Scientist: The target is H/ACA ribonucleoprotein complex subunit 2: MSSSESESEAPKKLFLSPIAKPLADPKLTLKLLKLVKKASKDKKISRGVKEVVKQVKKTKDSSRNKNRICIIAGDVSPIDVISHIPVLLEESGIKYIYVPSKESLGTASSTKRPTSIALVDLDNDSEHKKLLSQCLEKIPAVSI

The starting minibinder is: GREEELERYYIENRGLLYEIFKIYYKRRGKSYEEMLKDFKIVDEEYIKTIKREGDLEEQKRRFEPVKEALKALQ

A model of the two together, with the target as the first chain:
């Protein structure tokens, strides 16, 4: 409807739970969103909590993980809705990172609706694998 | 009433979030005390969100995937 009134409510502060890590800095965020956009055009993206969980459970073969990255929006509220995702992804060996805005993630994935989570899943011969590799190497090591 | 039902739902969902925190912190070798400290921070933010929204049916819908994920994770 009318979205010109972007809200007179106080700006929502981005609350990041202690487990909502790592968060991409602005430069990496732009690179991640570019990757999402390219993957979306190639129809190599799954978006939404339900679809991503289904894809993660469907493929147990870790050999695909080099072609995957999961991008999670940091401003999802309530945070408990998405808090199980890092645990699931770590169990499956899929790399992930948070970006600040579900609106930006939605736009990058070719939708007008906010997108809480996107799984990029490229083919072995994708022309975007170099960009994916650049994003993956910038993810801070989190496993301790 | 409706407030009682919302509080009961919050208690249940808080428990689910607690279980996720236990798994997360155990994987990282973190102490129980550190987990509790961080969980308290999240719980305080969660209760603010629940009070602000107050839509019990929406909260039930949002939490169903979390319940399923916990069953699968053990």
């Amino acid at each position: 409807m009318s979205s010109s009134e972007s809200e007179s409510e106080a700006p929502k502060k981005l609350f990041l739970s202690p487990i909502a890590k790592p968060l991409a800095d602005p430069k990496l965020t732009l690179k991640l969103l570019k990757l999402v956009k390219k993957a979306s055009k190639d129809k190599k993206i799954s978006r939404g909590v339900k679809e991503v969980v289904k894809q993660v459970k469907k493929t147990k073969d870790s050999s695909r993980n080099k072609n995957r990255i999961c991008i999670i929006a940091g401003d999802v509220s309530p945070i408990d809705v998405i808090s199980h995702i890092p645990v699931l992804l770590e169990e499956s060996g899929i790399k992930y990172i948070y970006v600040p805005s579900k609106e930006s993630l939605g736009t990058a994935s070719s939708t007008k609706r906010p997108t809480s989570i996107a799984l990029v899943d490229l083919d072995n011969d994708s022309e975007h694998k170099k960009l994916l590799s650049q994003c993956l190497e910038k993810i801070p090591a989190v496993s301790i | 009433g409706r407030e009682e039902e919302l509080e009961r739902y919050y208690i249940e969902n808080r428990g689910l979030l607690y279980e996720i925190f236990k798994i997360y912190y155990k994987r990282r070798g973190k102490s129980y005390e550190e987990m509790l400290k961080d969980f308290k921070i999240v719980d305080e933010e969660y209760i603010k969100t629940i009070k602000r929204e107050g839509d019990l049916e929406e909260q039930k819908r949002r939490f169903e995937p979390v319940k399923e994920a916990l069953k699968a994770l053990q």

Colleague: All structures and binding outcomes here are computed, not measured.

Scientist: The first round is F21L/Y24L. Both binder rings rest on target I19, and Y24 also meets target V87. Is this predicted to make the binder stickier?

Colleague: Yes, it's predicted to be stickier, so it becomes the running best. Both leucines touch target I19, L24 reaches target P86, and binder Y25 and R28 gain hydrogen bonds to the target backbone. Smaller side chains may let the helix settle closer, though neither swap can be credited alone.

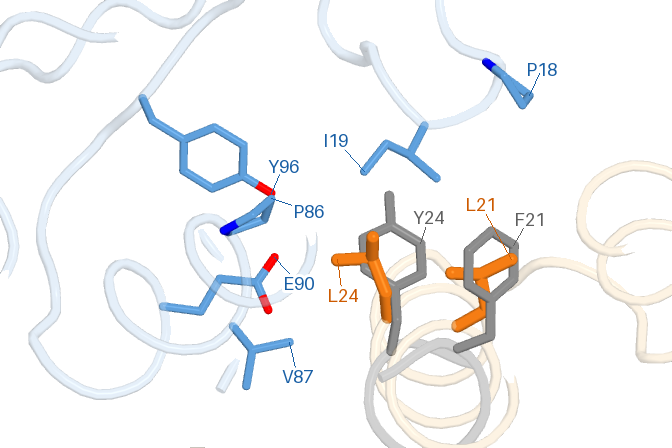
F21L/Y24L near target I19, P86 and V87, with old side chains gray, new ones orange and target residues blue. Here and below, any dashes link polar atoms that lie close in one sampled model; the text goes by what most predictions agree on, which may be fewer bonds.

Scientist: Binder R28 lies against target K21 and hydrogen-bonds to target Y96 and the backbone of I19 and K21. With R28E, is binding predicted to drop?

Colleague: Yes, it's predicted to drop sharply, and no reliable binding arrangement emerges. Glutamate is shorter, oppositely charged and unable to donate arginine's hydrogen bonds, so the swap probably removes an anchor.

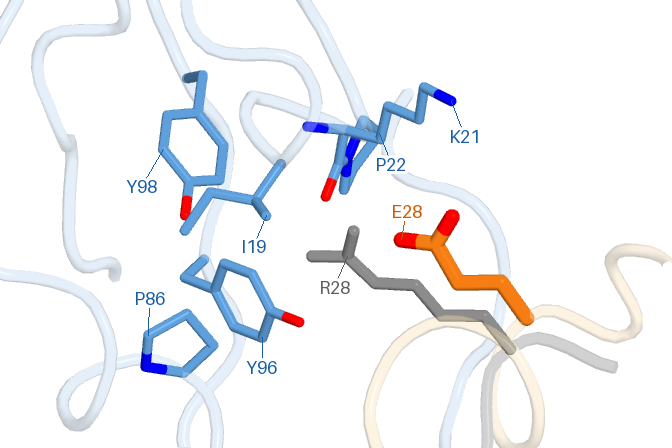
R28E beside target I19, K21 and Y96.

Scientist: R28P/E34I replaces that same arginine and binder E34, which grazes target K21. Is this predicted to be a poorer binder than the running best?

Colleague: Yes, a poorer one in the model. Neither new residue holds contact with the target, and binder R27 loses its salt bridge to target E91. The missing arginine is a likely cause, and proline may also disturb the helix.

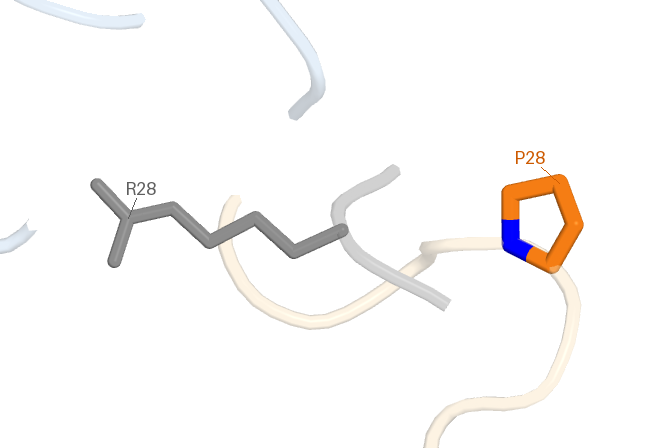
R28P, with the old binder laid onto the new pose.

Scientist: Binder D38 sits against target P18. Does D38Y strengthen predicted binding?

Colleague: No, predicted binding gets weaker. Tyrosine still meets P18, and binder Y46 gains contacts with target P78 and D80, but binder I41 loses P18 and binder I23 loses target V87. The larger ring may crowd its neighbor off the proline.

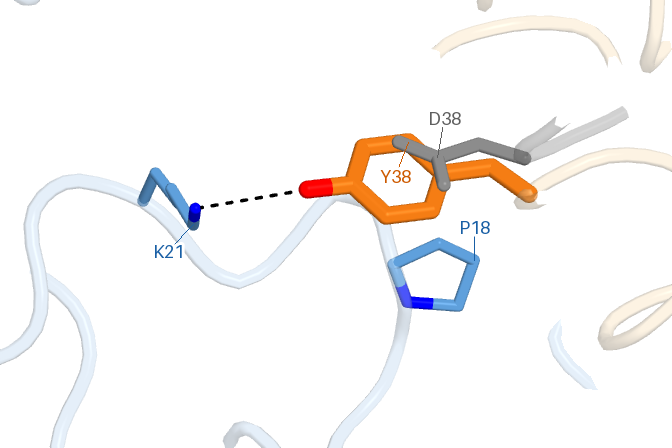
D38Y beside target P18 and K21.

Scientist: Binder Q59, in the third helix, has no lasting target contact. Would the Q59M variant be expected to bind less well?

Colleague: No, it's expected to bind better, and the swap is kept. Methionine only brushes target D80, but binder Y46 now rests on target P78 and D80 and hydrogen-bonds to D80. Binder E45 loses a hydrogen bond to target S77. The benefit may be indirect, through packing within the binder.

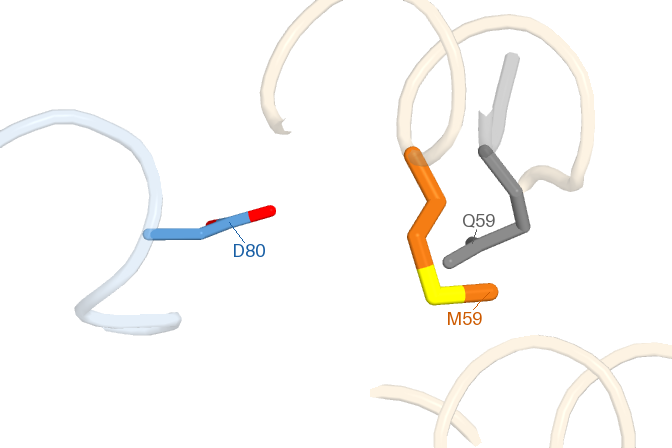
Q59M near target D80.

Scientist: Next is L24V/R27H/E45R/E68Q. Binder L24 touches target I19 and P86, while R27 forms salt bridges with target E90 and E91 and bonds to the V87 backbone. Binder E45 rests on target F15, and E68 grazes target K57. Does this enhance predicted binding?

Colleague: No, it greatly reduces predicted binding. The binder shifts, and V24 only skims target S83 and V87. H27 touches V87 and hydrogen-bonds to E90 without either salt bridge, R45 stays on F15, and Q68 has no stable partner. The lost charge pairing and thinner packing plausibly both contribute.

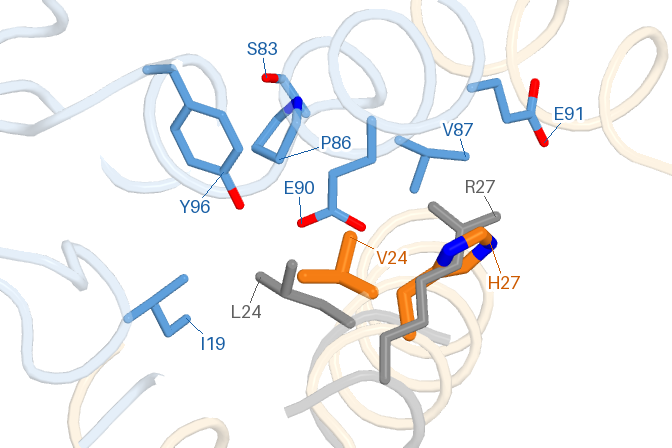
R27H and L24V near target I19, P86, V87, E90 and E91.

Scientist: Binder Y25 lightly touches target P18 and I19, and E45 lies on target F15. Is Y25R/E45D predicted to make the binder stickier?

Colleague: No, it's predicted to be much less sticky. R25 finds no steady partner, although D45 keeps F15 and hydrogen-bonds to target S77. Binder I23 and R27 lose contacts with target V87, which suggests the first helix is less well seated.

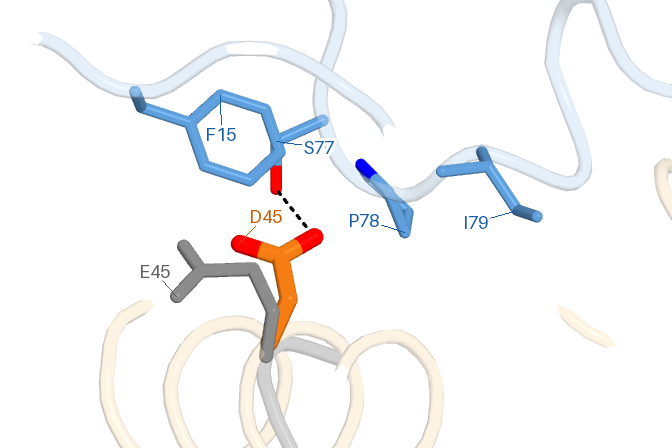
E45D beside target F15 and S77.

Scientist: Binder Y46 and T49 both lean on target P78, and they hydrogen-bond to target D80 and S77, respectively. Assuming Y46F/T49I, is binding predicted to drop?

Colleague: Yes, it's predicted to drop. Both new residues keep P78, but the hydrogen bonds go with the hydroxyl groups, and binder F63 loses D80. This stretch of the target seems to reward polar partners as well as packing.

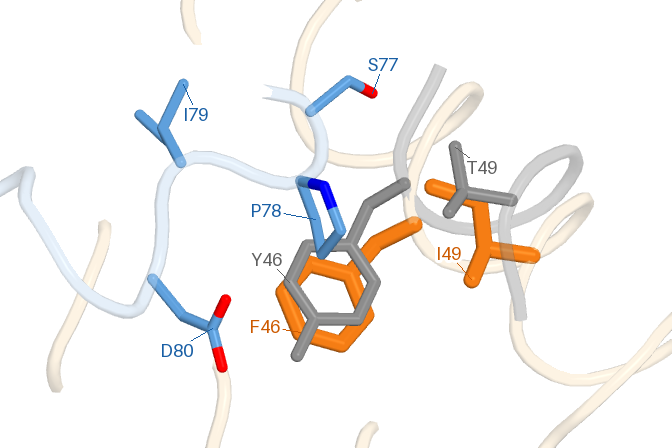
Y46F/T49I beside target S77, P78 and D80.

Scientist: T49I/V66T pairs that threonine swap with one at binder V66, which rests on target H84. Is this a poorer binder in the predictions?

Colleague: Yes, it's predicted to be poorer. I49 keeps target P78 without the S77 bond, and T66 only grazes target S83 and H84. The binder shifts, losing some packing on target I19, I79 and D80. Either the lost hydroxyl at 49 or the added polarity at 66 could be responsible.

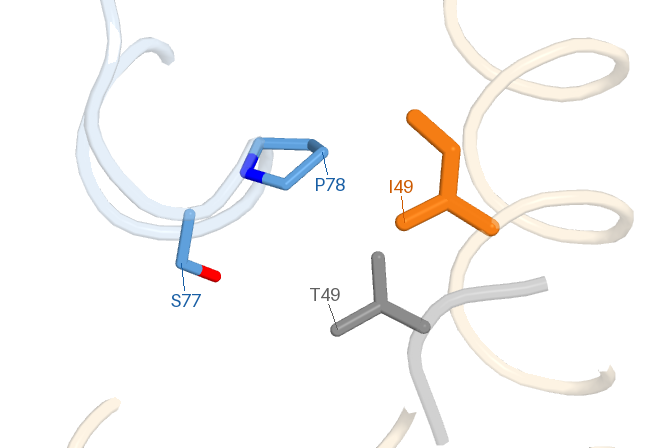
T49I beside target S77 and P78.

Scientist: Binder K37 has no regular target contact, and binder P65 sits against target H84. Does K37R/P65A enhance modelled binding?

Colleague: Yes, it greatly enhances modelled binding, and both swaps carry forward. The contacts don't explain it: R37 has no steady partner, A65 merely brushes H84, and binder L24 loses target I19. Replacing proline with helix-friendly alanine may steady the third helix, but that swap isn't tested alone.

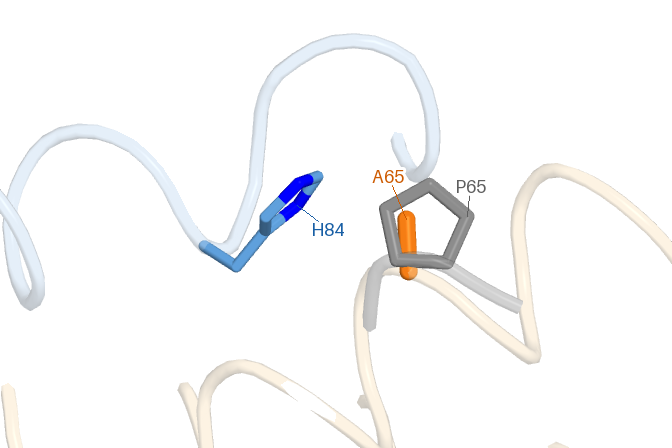
P65A near target H84.

Scientist: Binder M59 just reaches target D80. Would the M59K variant be expected to bind less well than the running best?

Colleague: Yes, much weaker binding is predicted. Despite its opposite charge, lysine forms no lasting contact with D80. Polar contacts appear elsewhere, but binder L17 loses target I79 and D80, and binder I20 loses target S83. A charge here may disrupt packing that methionine supports.

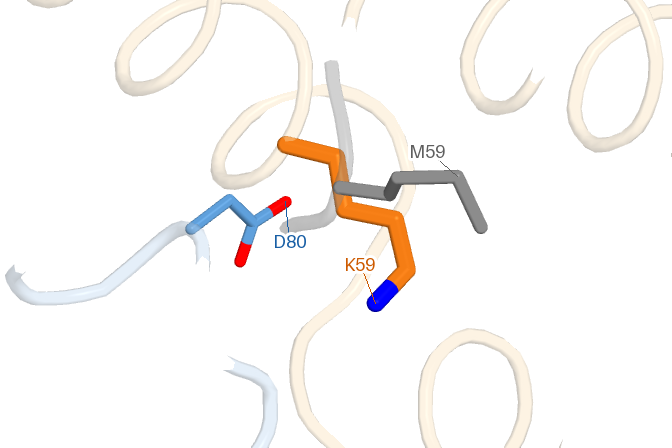
M59K near target D80.

Scientist: Binder A69 touches target H84 and L88. Is A69L predicted to make the binder stickier?

Colleague: No, predicted binding is about unchanged, so alanine stays. Leucine keeps both contacts and adds target V87. There seems to be room for a larger side chain, but little to gain from it.

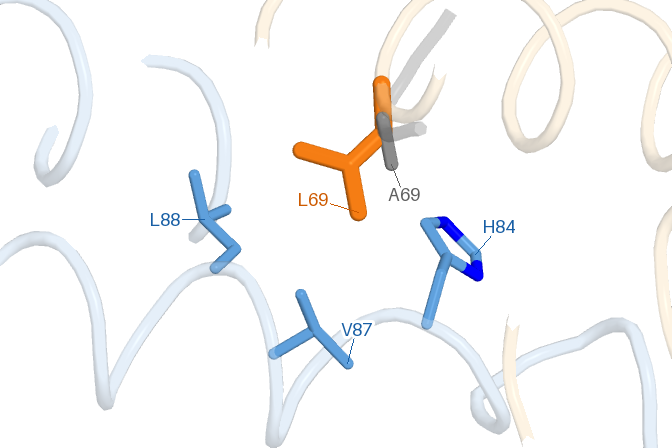
A69L beside target H84, V87 and L88.

Scientist: Now R8E/L24Y/T49I/M59V. Binder R8 has no steady target partner, L24 meets target P86 and V87, T49 engages target S77 and P78, and M59 brushes target D80. Is binding predicted to drop?

Colleague: Yes, it's predicted to drop steeply. Y24 hydrogen-bonds to the backbone of target I19 and K21, while binder R28 loses its bond to I19. I49 gives up the S77 bond, and contacts at 8 and 59 change little. Tyrosine may compete with R28, though any of the swaps could contribute.

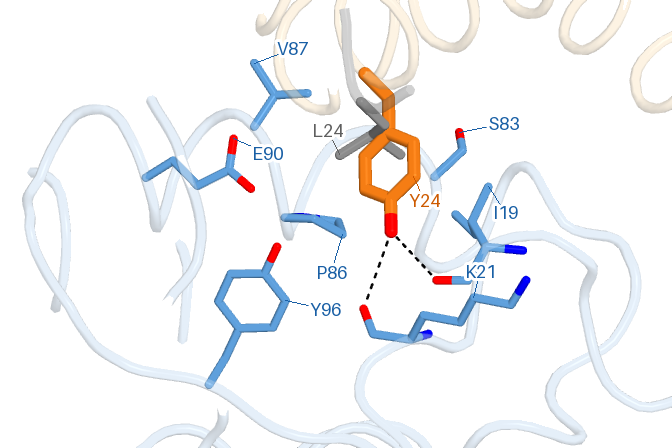
L24Y near target I19, K21 and P86.

Scientist: In I20V/L24Y/E45V/V66N, the old binder residues all supply packing: I20 on target S83, H84 and V87, L24 on P86 and V87, E45 on F15, and V66 on H84. Is the variant expected to be a poorer binder?

Colleague: Yes, it's expected to be far poorer. It cannot be placed on the target with confidence, so there are no new contacts to interpret. Altering so much packing at once may spoil the fit.

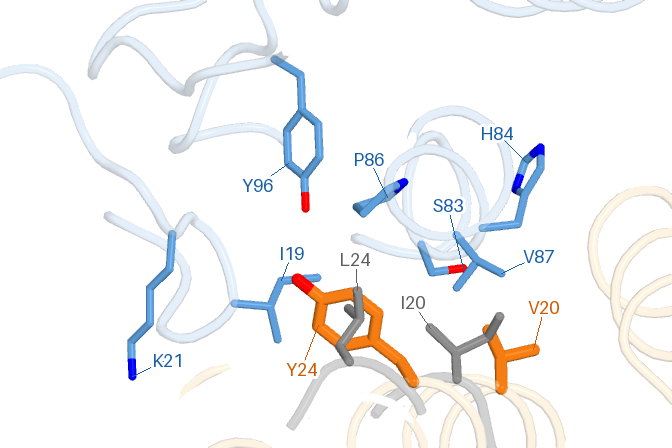
L24Y and I20V near target I19, S83, H84 and V87.

Scientist: Binder A65 skims target H84, and V66 rests against it. Does A65F/V66I strengthen computed binding?

Colleague: No, computed binding gets weaker. F65 still hardly reaches H84. I66 adds target D80, but binder R62 loses target P78. The extra bulk may nudge the third helix out of position.

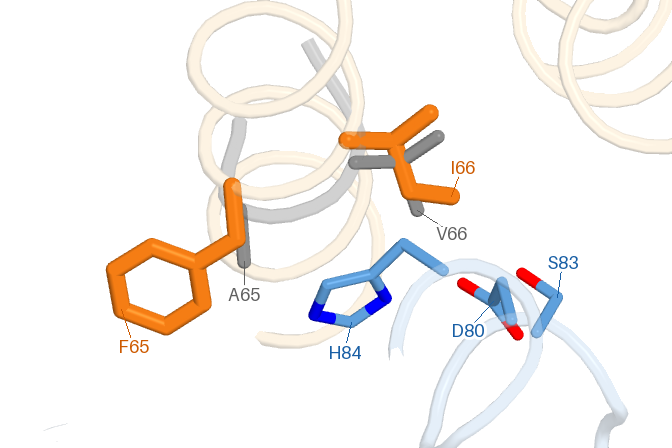
A65F/V66I near target D80, S83 and H84.

Scientist: Binder Y25 now rests on target I19, and E45 remains on target F15. Would the Y25L/E45L variant be expected to bind less well?

Colleague: Yes, far weaker binding is expected, with no dependable placement on the target. Both charged and nonpolar replacements of this pair fare badly, suggesting that at least one original residue supplies a particular shape or polarity.

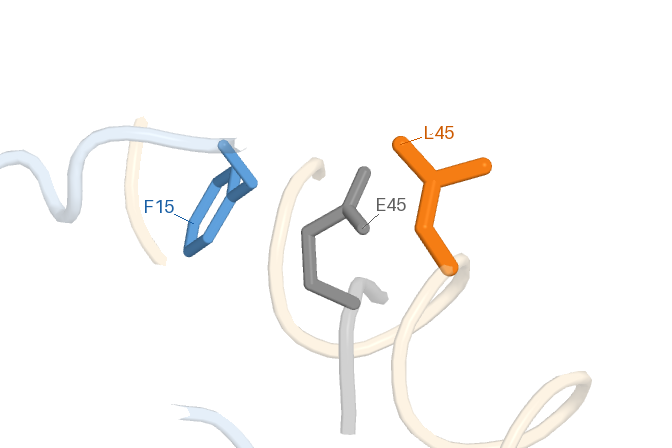
E45L beside target F15, with the variant laid onto the earlier design's pose.

Scientist: Consider R27N/E45F/T49W/F63N. Binder R27 pairs with target E90 and E91 and touches I144. Binder E45 meets target F15, T49 meets target S77 and P78, and F63 meets target D80. Does this enhance predicted binding?

Colleague: No, it reduces predicted binding severely. F45 and W49 keep packing, but N27 and N63 make only glancing contact. The salt bridges from 27 vanish, as do the hydrogen bonds from 49 to S77 and from binder Y46 to D80. Aromatic bulk apparently cannot make up for these losses.

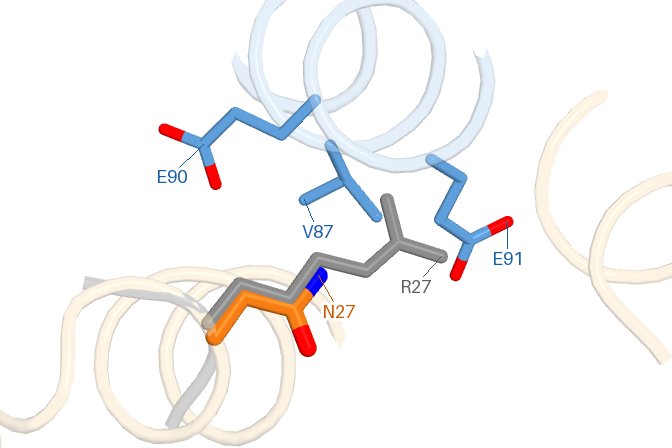
R27N near target V87, E90 and E91, with the old binder laid onto the new pose.

Scientist: Next is L17I/L36E/V42L/D43E. Binder L17 lies on target I79 and D80, and V42 on target P18 and I79. Binder L36 and D43 have no consistent target contact. Is this predicted to make the binder stickier?

Colleague: Yes, it's predicted to be stickier, and all four swaps are kept. I17 and L42 keep the same partners, while E36 and E43 still have none. Binder L24 regains target I19 and V66 gains target D80, though I20 loses target V87 and L21 loses I19. Leucine may fill the space by P18 and I79 better, but the contacts single out no cause.

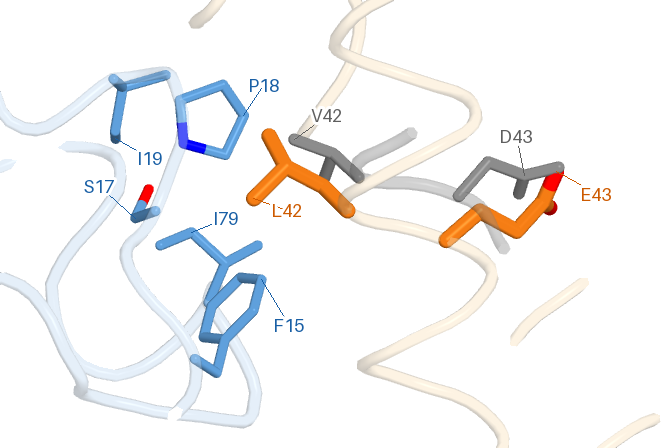
V42L and D43E near target F15, P18 and I79.

Scientist: Binder I20 sits on target S83 and H84, and binder I41 on target P18. With I20V/I41A, is binding predicted to drop?

Colleague: Yes, it's predicted to drop a long way. V20 keeps both partners, but A41 no longer holds P18, and binder V66 loses target D80. Shortening both side chains probably leaves gaps in the packing.

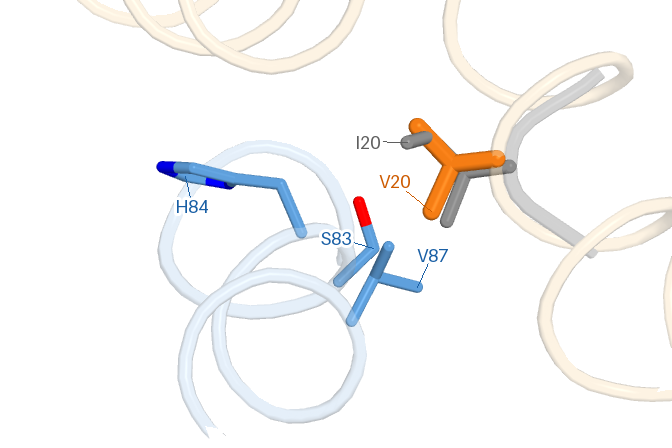
I20V beside target S83, H84 and V87.

Scientist: Which design is best overall?

Colleague: The one carrying L17I/F21L/Y24L/L36E/K37R/V42L/D43E/Q59M/P65A, which is predicted to bind far better than the start. Its sequence is: GREEELERYYIENRGLIYEILKILYKRRGKSYEEMERDFKILEEEYIKTIKREGDLEEMKRRFEAVKEALKALQ

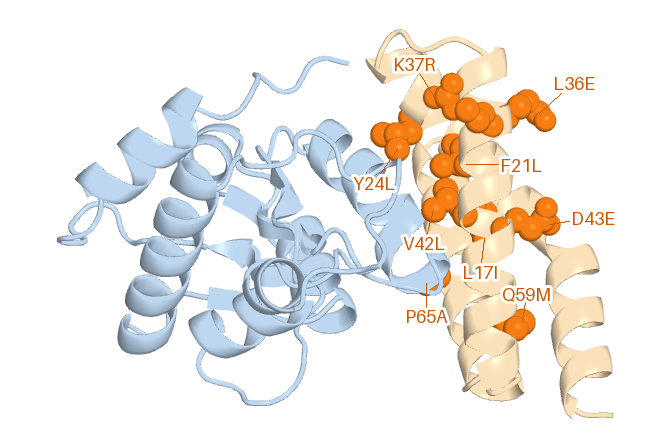
The final complex, with the target pale blue, the binder pale orange and side chains that differ from the start as orange spheres.

Scientist: So what does this target want from a binder?

Colleague: The predictions favor closely fitted nonpolar packing, with polar anchors around it. Binder I17, I41 and L42 cover target P18, I79 and D80. Binder I20, I23, L24, V66, A69 and L73 line the target helix around H84 and V87, while L24 and Y25 meet target I19.

For anchors, they favor arginine at binder 28, donating hydrogen bonds to the target's I19 and K21 backbone, and arginine at 27, facing target E90 and E91. They also favor hydroxyl groups at binder 46 and 49 for target D80 and S77, and glutamate at 45 against target F15. Of these anchors, only R28 is tested by a lone swap. At the edge of the interface, they favor methionine at binder 59, and alanine at 65 together with arginine at 37.

The predictions argue against glutamate at binder 28, lysine at 59 and tyrosine at 38. With less certainty about the individual swaps, they also disfavor shortening 20 and 41, enlarging 65 and 66, and placing aromatic rings at 21 and 24.